A nanobody against the HPt domain-containing protein of Magnetospirillum

A glutamate projects from a helix of the HPt domain-containing protein of Magnetospirillum, an acidic side chain with leucines and a valine for neighbours. Two arginines lie farther along that helix, and a second helical stretch adds a glycine, an arginine and a valine to the site. The binder examined here is a nanobody of 121 residues, numbered sequentially along the chain rather than by an antibody scheme. All structures and binding effects described are computed predictions, not measurements.

Target sequence: MSDDLPIDSEALARAEAALAALSKDYLSWAEADLVALRRALADRDWDGLHRIAHNTKGQAATFGYPLVSILAGRLCFLILTHGQPEPEQWRQAQALVDGIGRVLVGSLTGDGGEAGQQLLAELS

Starting nanobody: EVQLVESGGGLVQAGGFLRLSCELRGSPISTYRMAWFRQAPGKEREFVAGMLLGGFTYEFVKGRFTISRDNAKSTVYLQMSSLKPEDTAIYFCARAGKGPLSIKAEKYDYWGRGTQVTVSS

Co-folded model of the target and the binder:
Amino acid sequence: MSDDLPIDSEALARAEAALAALSKDYLSWAEADLVALRRALADRDWDGLHRIAHNTKGQAATFGYPLVSILAGRLCFLILTHGQPEPEQWRQAQALVDGIGRVLVGSLTGDGGEAGQQLLAELS
Amino acid sequence: EVQLVESGGGLVQAGGFLRLSCELRGSPISTYRMAWFRQAPGKEREFVAGMLLGGFTYEFVKGRFTISRDNAKSTVYLQMSSLKPEDTAIYFCARAGKGPLSIKAEKYDYWGRGTQVTVSS
Repeated sequence: MSDDLPIDSEALARAEAALAALSKDYLSWAEADLVALRRALADRDWDGLHRIAHNTKGQAATFGYPLVSILAGRLCFLILTHGQPEPEQWRQAQALVDGIGRVLVGSLTGDGGEAGQQLLAELS
Repeated sequence: EVQLVESGGGLVQAGGFLRLSCELRGSPISTYRMAWFRQAPGKEREFVAGMLLGGFTYEFVKGRFTISRDNAKSTVYLQMSSLKPEDTAIYFCARAGKGPLSIKAEKYDYWGRGTQVTVSS
């Protein structure tokens, strides 16, 4: 007689509850990353900016913020294709970080609707 | 007890400028996320601008309004420029609860009484 199905069901329920709890905290984590991105910009820390953007990209879609993942991905691409940033790259990075903040502060989940799509177009 | 006291509202002609002030009493302002909301007649409160921990800002009135603070005076400001009649509203200062900065008014646990801004055409 196998008990695996009852144990698997409760393990699944515990996993779902843990994910729900982590999702409740996501916006606080994302805000901390946003502050760190802004700090890296202010300090002109190109490598630090990349590390934070990479982490932001990897998490946001899972928690219902694919627009954050898209913008963070654009930021990663900008950094990886410009080893020595000029003033224009700093302006582009600033605009992308500002965009991430607008998605988070504005609660633009999923595809973000018209506002989110307009934001993506403006920052392309 | 935490108190938020707004001031600086008034009547101003379109195209004009105003600076609103909000003093946070009972706590150091630099340790809190602060926001300005406004409420036009018959409408819900809407987010205008906010400040994250670390002093970084977001302004939702398309570049016309700027939020800033003076930690020594425990005061946050809203500088309003190029004012339009549609900016007419009661402006409220709010302090976020434990959560992040948000456009959602229910995320804020302390509110001022508000200050009226009226923009005539």

The glutamate is the target's E31. In the starting model, the nanobody's R33, in CDR1, forms a salt bridge with it. From CDR2, L52 and F56 cover the helix between the target's E31 and R39, while Y58 reaches across to the target's G101. CDR3 meets the target's L27, E31, V105 and G106, and the framework residues F47 and F60 rest on its V105 and R102, respectively. Each variant is built from the working design, the best one so far, and is compared with it.

Once L53S and Y58W in CDR2 and L101D in CDR3 are made, the nanobody is predicted to grip the target far more loosely than the working design does. No reliable pose emerges. L53 only grazes the target's V35, but Y58 lies against L34, R38, D98 and G101, and L101 against V105. Added bulk at 58 or a new charge at 101 could disturb these contacts, though the effects cannot be separated here.

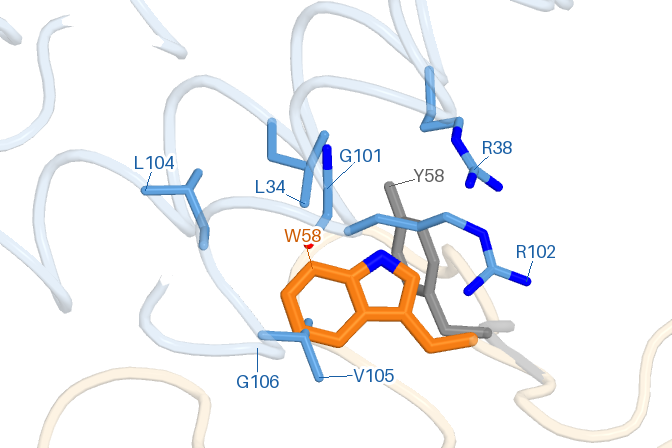
Y58W laid onto the earlier pose near the target's L34, R38, G101 and V105, with the old side chain gray, the new one orange and target residues blue. Throughout, dashed lines are the polar contacts of just the one model drawn; the text follows the consensus of the predictions, so the two can differ.

Versus the working design, R33V is predicted to bind far worse. The arginine rests against the target's E31 and pairs with its negative charge. Valine is short and neutral, and the model no longer settles on a placement, which suggests that this salt bridge helps to anchor the nanobody.

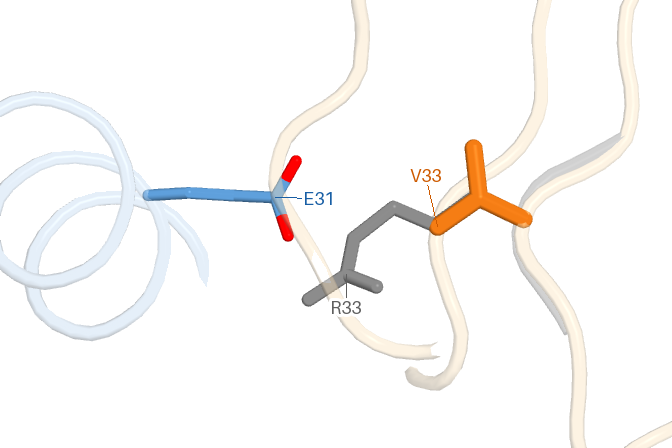
R33V laid onto the earlier pose beside the target's E31.

Adding Y58T, G99V and I103Y is expected to make binding much weaker. Threonine cannot span the surface that Y58 covers, and valine constrains CDR3 at a glycine with no lasting target contact. Tyrosine enlarges position 103, where isoleucine fits against the target's V105 and G106 and shares a backbone hydrogen bond with V105. With no dependable pose, the responsible replacement is unknown.

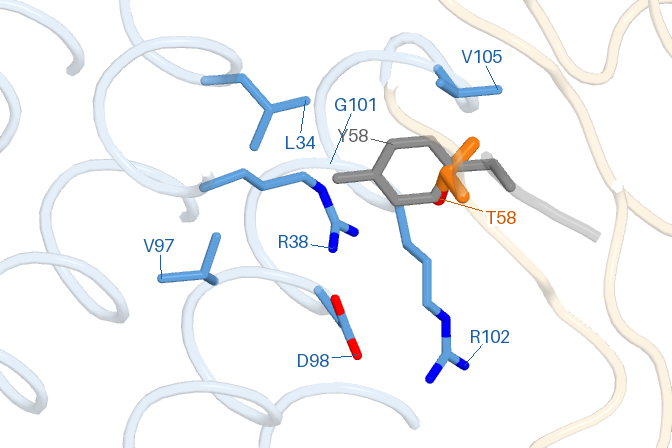
Y58T among the target's L34, R38, D98 and G101.

The P100S mutant should, by prediction, bind the target far less avidly than the working design. The proline ring in CDR3 sits against the target's L27 and E31, whereas the serine variant finds no convincing position. A small polar side chain probably offers too little surface there, and it may also loosen the loop.

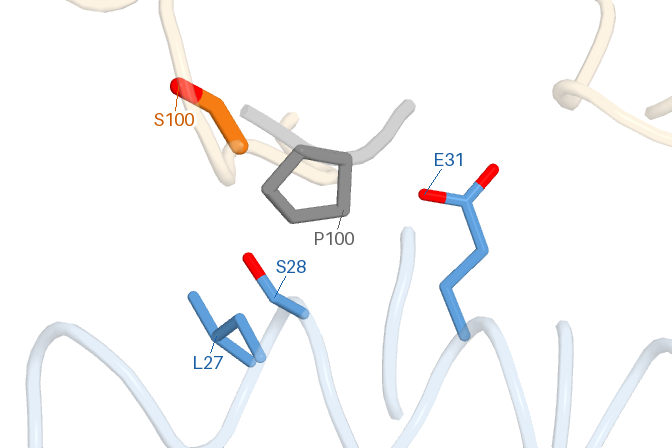
P100S near the target's L27, S28 and E31.

If L101D is made alone, the nanobody is predicted to bind much worse, again without a trustworthy pose. The leucine touches the target's V105 while its backbone hydrogen-bonds to E31. Aspartate would put a negative charge between a hydrophobic side chain and another acid, a likely mismatch with both. This replacement could by itself account for the first variant's result.

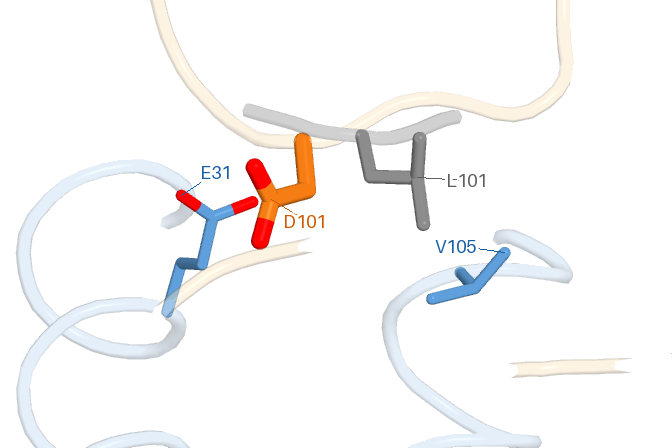
L101D laid onto the earlier pose by the target's E31 and V105.

Once Y58I is made, the modelled nanobody grips the target far more tightly than the working design does. The tyrosine contacts the target's L34, R38, D98 and G101 and hydrogen-bonds to R38; the isoleucine instead settles on G101 and V105. A backbone hydrogen bond from the nanobody's E59 to the target's R102 also disappears. A glycine leaves a helix surface open to close approach, and a compact hydrophobic side chain may fit there well enough to outweigh the lost bonds. Y58I is carried into the working design.

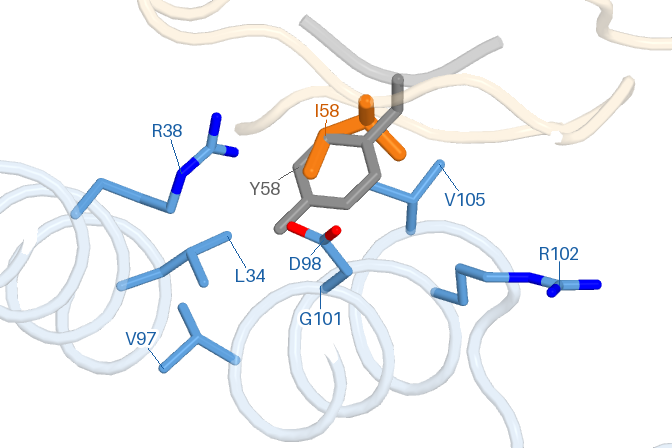
Y58I with the target's L34, R38, G101 and V105.

Versus this working design, the combination of T57I, L101P and S102N binds far worse in the prediction and yields no credible complex. The backbone of T57 hydrogen-bonds to the target's R38, that of L101 bonds to E31, and S102 just brushes V105. Proline has no backbone NH to donate to a glutamate, which makes L101P a plausible culprit, but it is not tested alone.

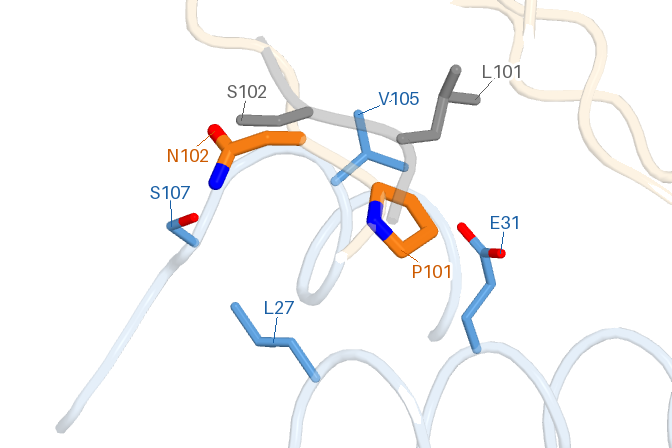
L101P and S102N laid onto the earlier pose near the target's E31, V105 and S107.

Adding L52W is predicted to weaken binding greatly. The leucine nestles against the target's E31, L34 and V35, in the middle of the site. No well-defined pose is found with tryptophan, whose fused rings may be too large for this space.

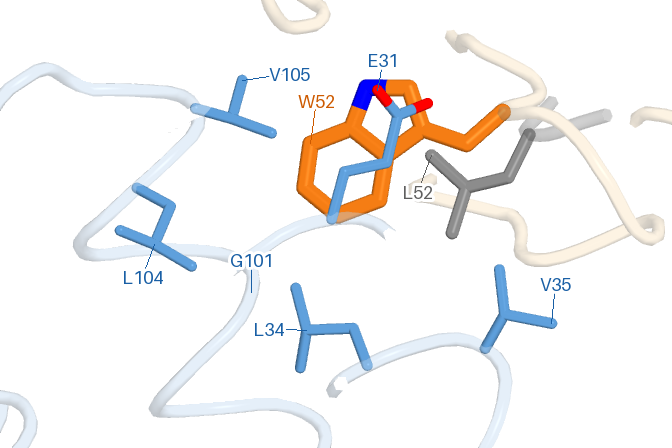
L52W against the target's E31, L34 and V35.

The mutant carrying I58W, P100G and I103L is expected to bind far less avidly than the working design. Its placement is uncertain. Tryptophan may crowd the target's G101 and V105, glycine removes the ring lying on L27 and E31, and leucine shifts the branch point of the side chain that meets V105 and G106. Any of these could contribute.

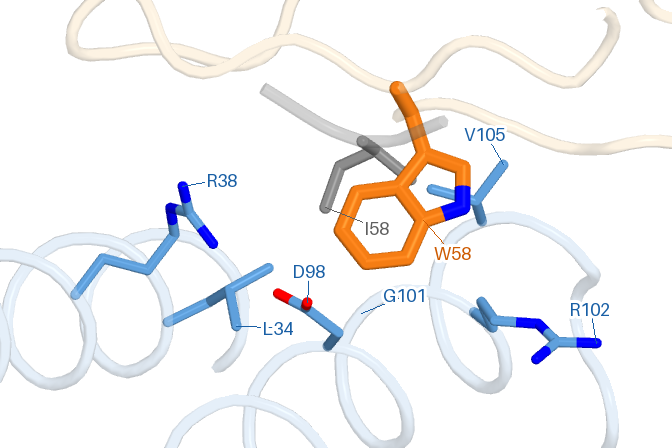
I58W near the target's G101, R102 and V105.

If R33T, L52Q and L101D are made, predicted binding is much worse, with no reliable arrangement of the two proteins. All three alter the surroundings of the target's E31. Threonine removes its salt-bridge partner, glutamine brings a polar amide to the neighbouring L34 and V35, and aspartate repeats a charge that already fares poorly alone.

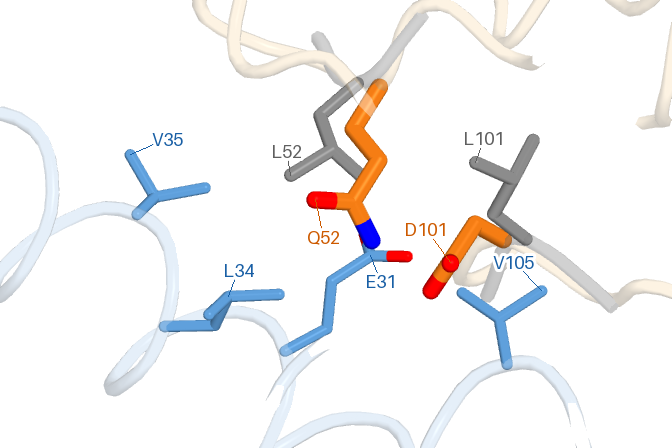
L52Q and L101D laid onto the earlier pose around the target's E31, L34, V35 and V105.

Once I58W, P100S and I103T are made, the computed grip is far looser than that of the working design, and the pose is unresolved. P100S is already unfavourable alone in the starting design. The variant therefore says little about the larger ring over the target's G101, or the smaller, more polar side chain beside V105 and G106.

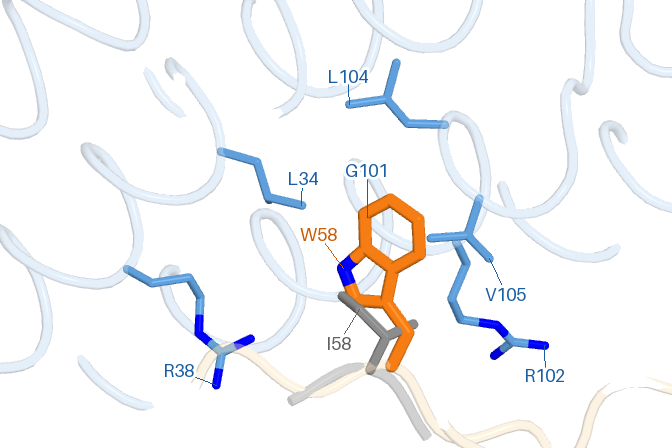
I58W laid onto the earlier pose by the target's G101, R102 and V105.

Versus the working design, the combination of L52F, T57Q and P100Y is predicted to bind better. F52 keeps the leucine's contacts with the target's E31, L34 and V35 and extends to V105, touching both helical stretches. Q57 preserves the backbone hydrogen bond to R38, and Y100 takes over the proline's place on L27 and E31. In addition, the nanobody's I58 now touches the target's R102, and the backbone of its G99 hydrogen-bonds to the target's S28. The rings may fill the interface more completely, although no single replacement can be credited. All three join the working design.

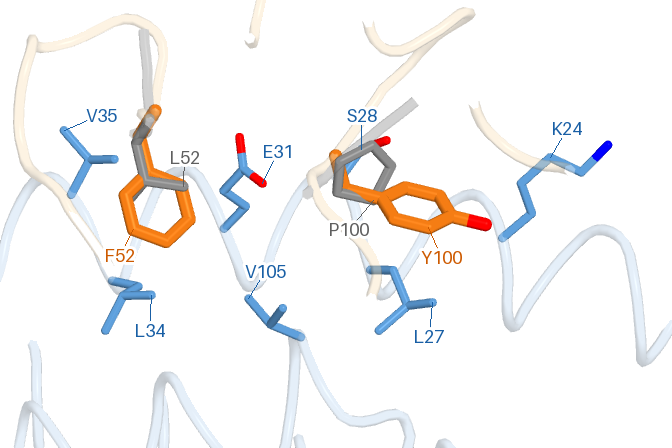
L52F and P100Y with the target's L27, S28, E31, L34, V35 and V105.

Adding Y100N should make the modelled binding much weaker. Asparagine still touches the target's L27, and it trades the tyrosine's packing against E31 for a hydrogen bond. However, the nanobody's G99 and L101 lose their backbone bonds to S28 and E31, and F52 loses contact with V35. The tyrosine seems to support its neighbours in a way that the new polar bond cannot replace.

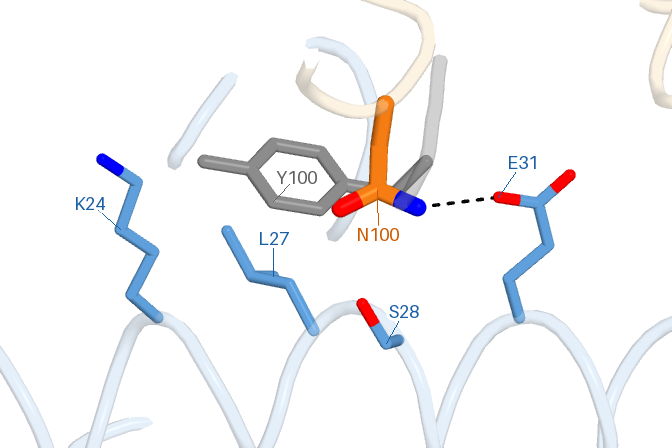
Y100N beside the target's L27, S28 and E31.

The mutant with I58L, Y100W and K104R is predicted to bind far less avidly than the working design. L58 adds the target's D98 to the isoleucine's contacts, W100 keeps L27 but leaves E31, and R104 gives up the lysine's faint touch on S107. CDR2 also rearranges: the backbone of L53 bonds to the target's E31, F56 loses R39 while gaining L34 and V97, and F52 comes off V35. The framework's F60 parts from the target's V105. The new contacts evidently do not compensate.

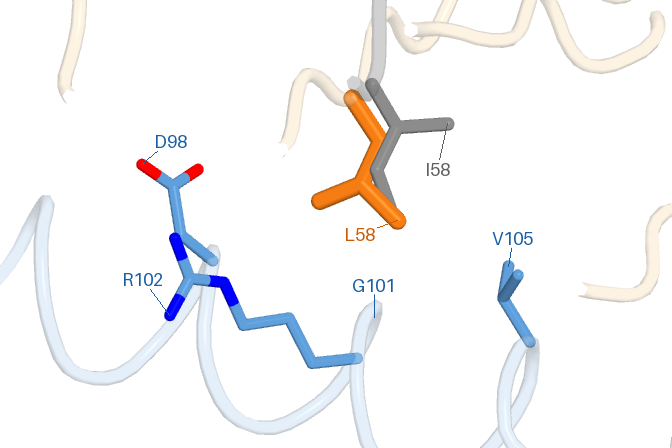
I58L over the target's D98, G101, R102 and V105.

If Y100W is made alone, the nanobody is again expected to bind far worse. Tryptophan touches the target's L104 and V105 as well as L27 and E31, and it hydrogen-bonds to E31 and the backbone of L27. Yet the same CDR2 rearrangement appears, and the nanobody's R33 no longer lies against E31. The larger ring seems to win its own contacts by displacing other residues. It could explain the preceding result without any harm from I58L or K104R.

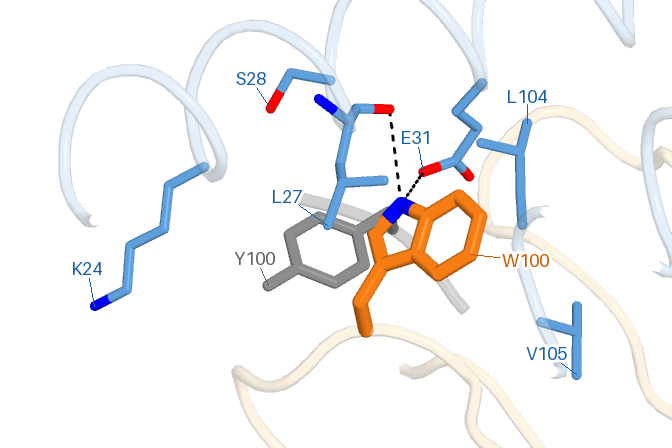
Y100W among the target's L27, E31, L104 and V105.

Once G54A, I58T and S102V are made, the nanobody is predicted to hold the target much more loosely than the working design does, and no firm pose is obtained. G54 skims the target's V35 and R39, and S102 skims V105 and S107, so larger residues may crowd these edges. Threonine keeps isoleucine's branching but brings a hydroxyl to the surface of G101 and V105. The individual effects remain unknown.

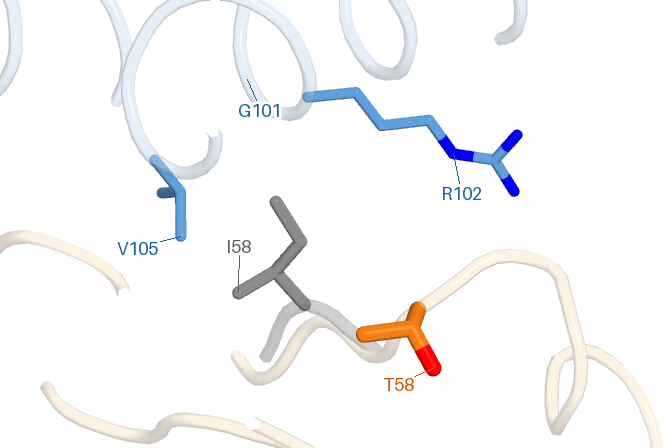
I58T laid onto the earlier pose near the target's G101, R102 and V105.

Versus the working design, Q57T with I58W and Y100S gives far worse predicted binding and no dependable pose. Threonine at 57 supports the backbone bond to the target's R38 in an earlier design, so suspicion falls more on the bulk over G101 and the missing ring on L27 and E31.

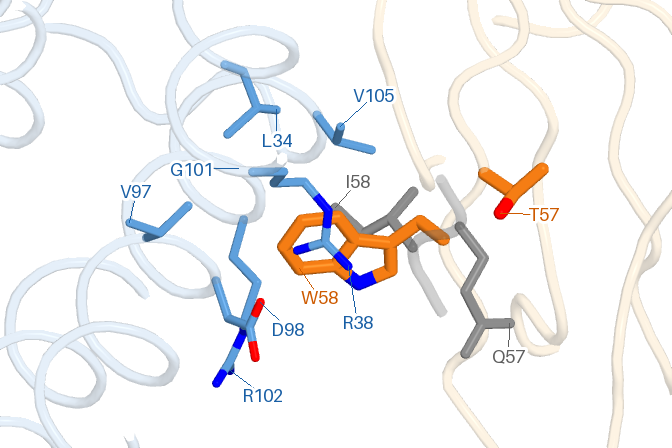
I58W and Q57T near the target's R38, G101, R102 and V105.

Adding Y100F is computed to make binding far weaker. Only a hydroxyl is removed, yet the ring leaves the target's L27 and E31 and merely grazes K24. As with asparagine, the nanobody's G99 and L101 lose their backbone bonds and F52 loses the target's V35. The hydroxyl may help to position the ring, but the tyrosine shows no hydrogen bond to the target, so the contacts do not explain why it matters.

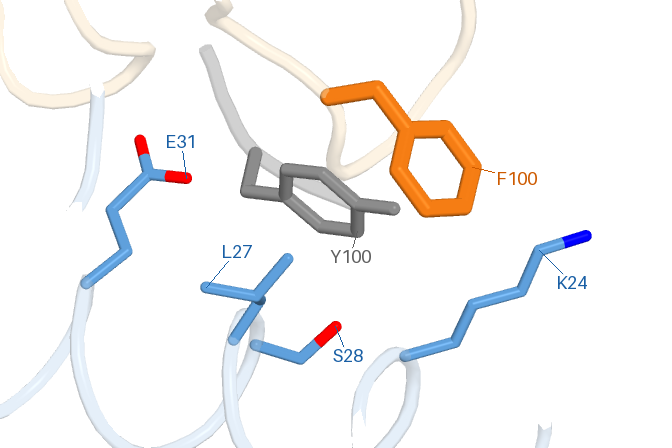
Y100F near the target's K24, L27, S28 and E31.

The best design overall carries L52F, T57Q, Y58I and P100Y. It is predicted to bind far better than the starting nanobody, and its interface is modelled with moderate confidence.

Final nanobody: EVQLVESGGGLVQAGGFLRLSCELRGSPISTYRMAWFRQAPGKEREFVAGMFLGGFQIEFVKGRFTISRDNAKSTVYLQMSSLKPEDTAIYFCARAGKGYLSIKAEKYDYWGRGTQVTVSS

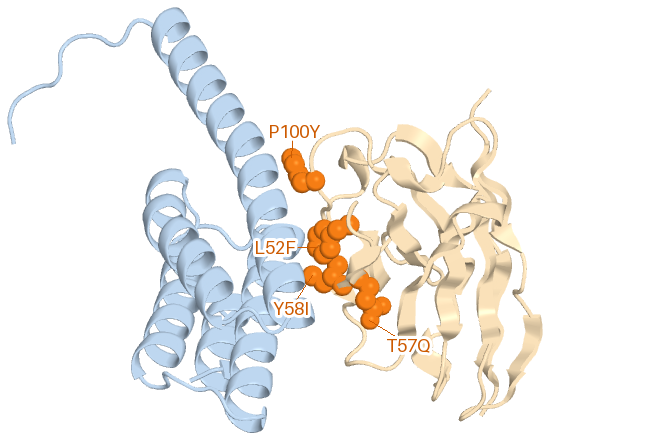
The final complex, with the target pale blue, the nanobody pale orange and the side chains that differ from the start as orange spheres.

The predictions favor a binder that surrounds the target's E31 and covers the hydrophobic surface around L34, V35 and V105. Arginine at nanobody position 33 supplies the counter-charge, and leucine at 101 offers a backbone hydrogen bond without a competing acid. Position 52 suits leucine or phenylalanine, and 58 suits isoleucine, which is preferred to tyrosine over the target's G101. At 100, tyrosine is favored in the final design over smaller, larger and nearly identical side chains. The nanobody's F47, F56, F60 and I103 complete the packing, and the backbones of 57, 99 and 103 bond to the target's R38, S28 and V105, although none of these positions is varied alone.

The predictions argue against removing the charge at 33, putting aspartate at 101, placing tryptophan at 52 or 100, and using serine, asparagine or phenylalanine at 100. Tryptophan and threonine at 58 appear only in unfavourable combinations, so the case against them is weaker. Throughout, a side chain that preserves the fit of its neighbours is favored over one that gains contacts at their expense.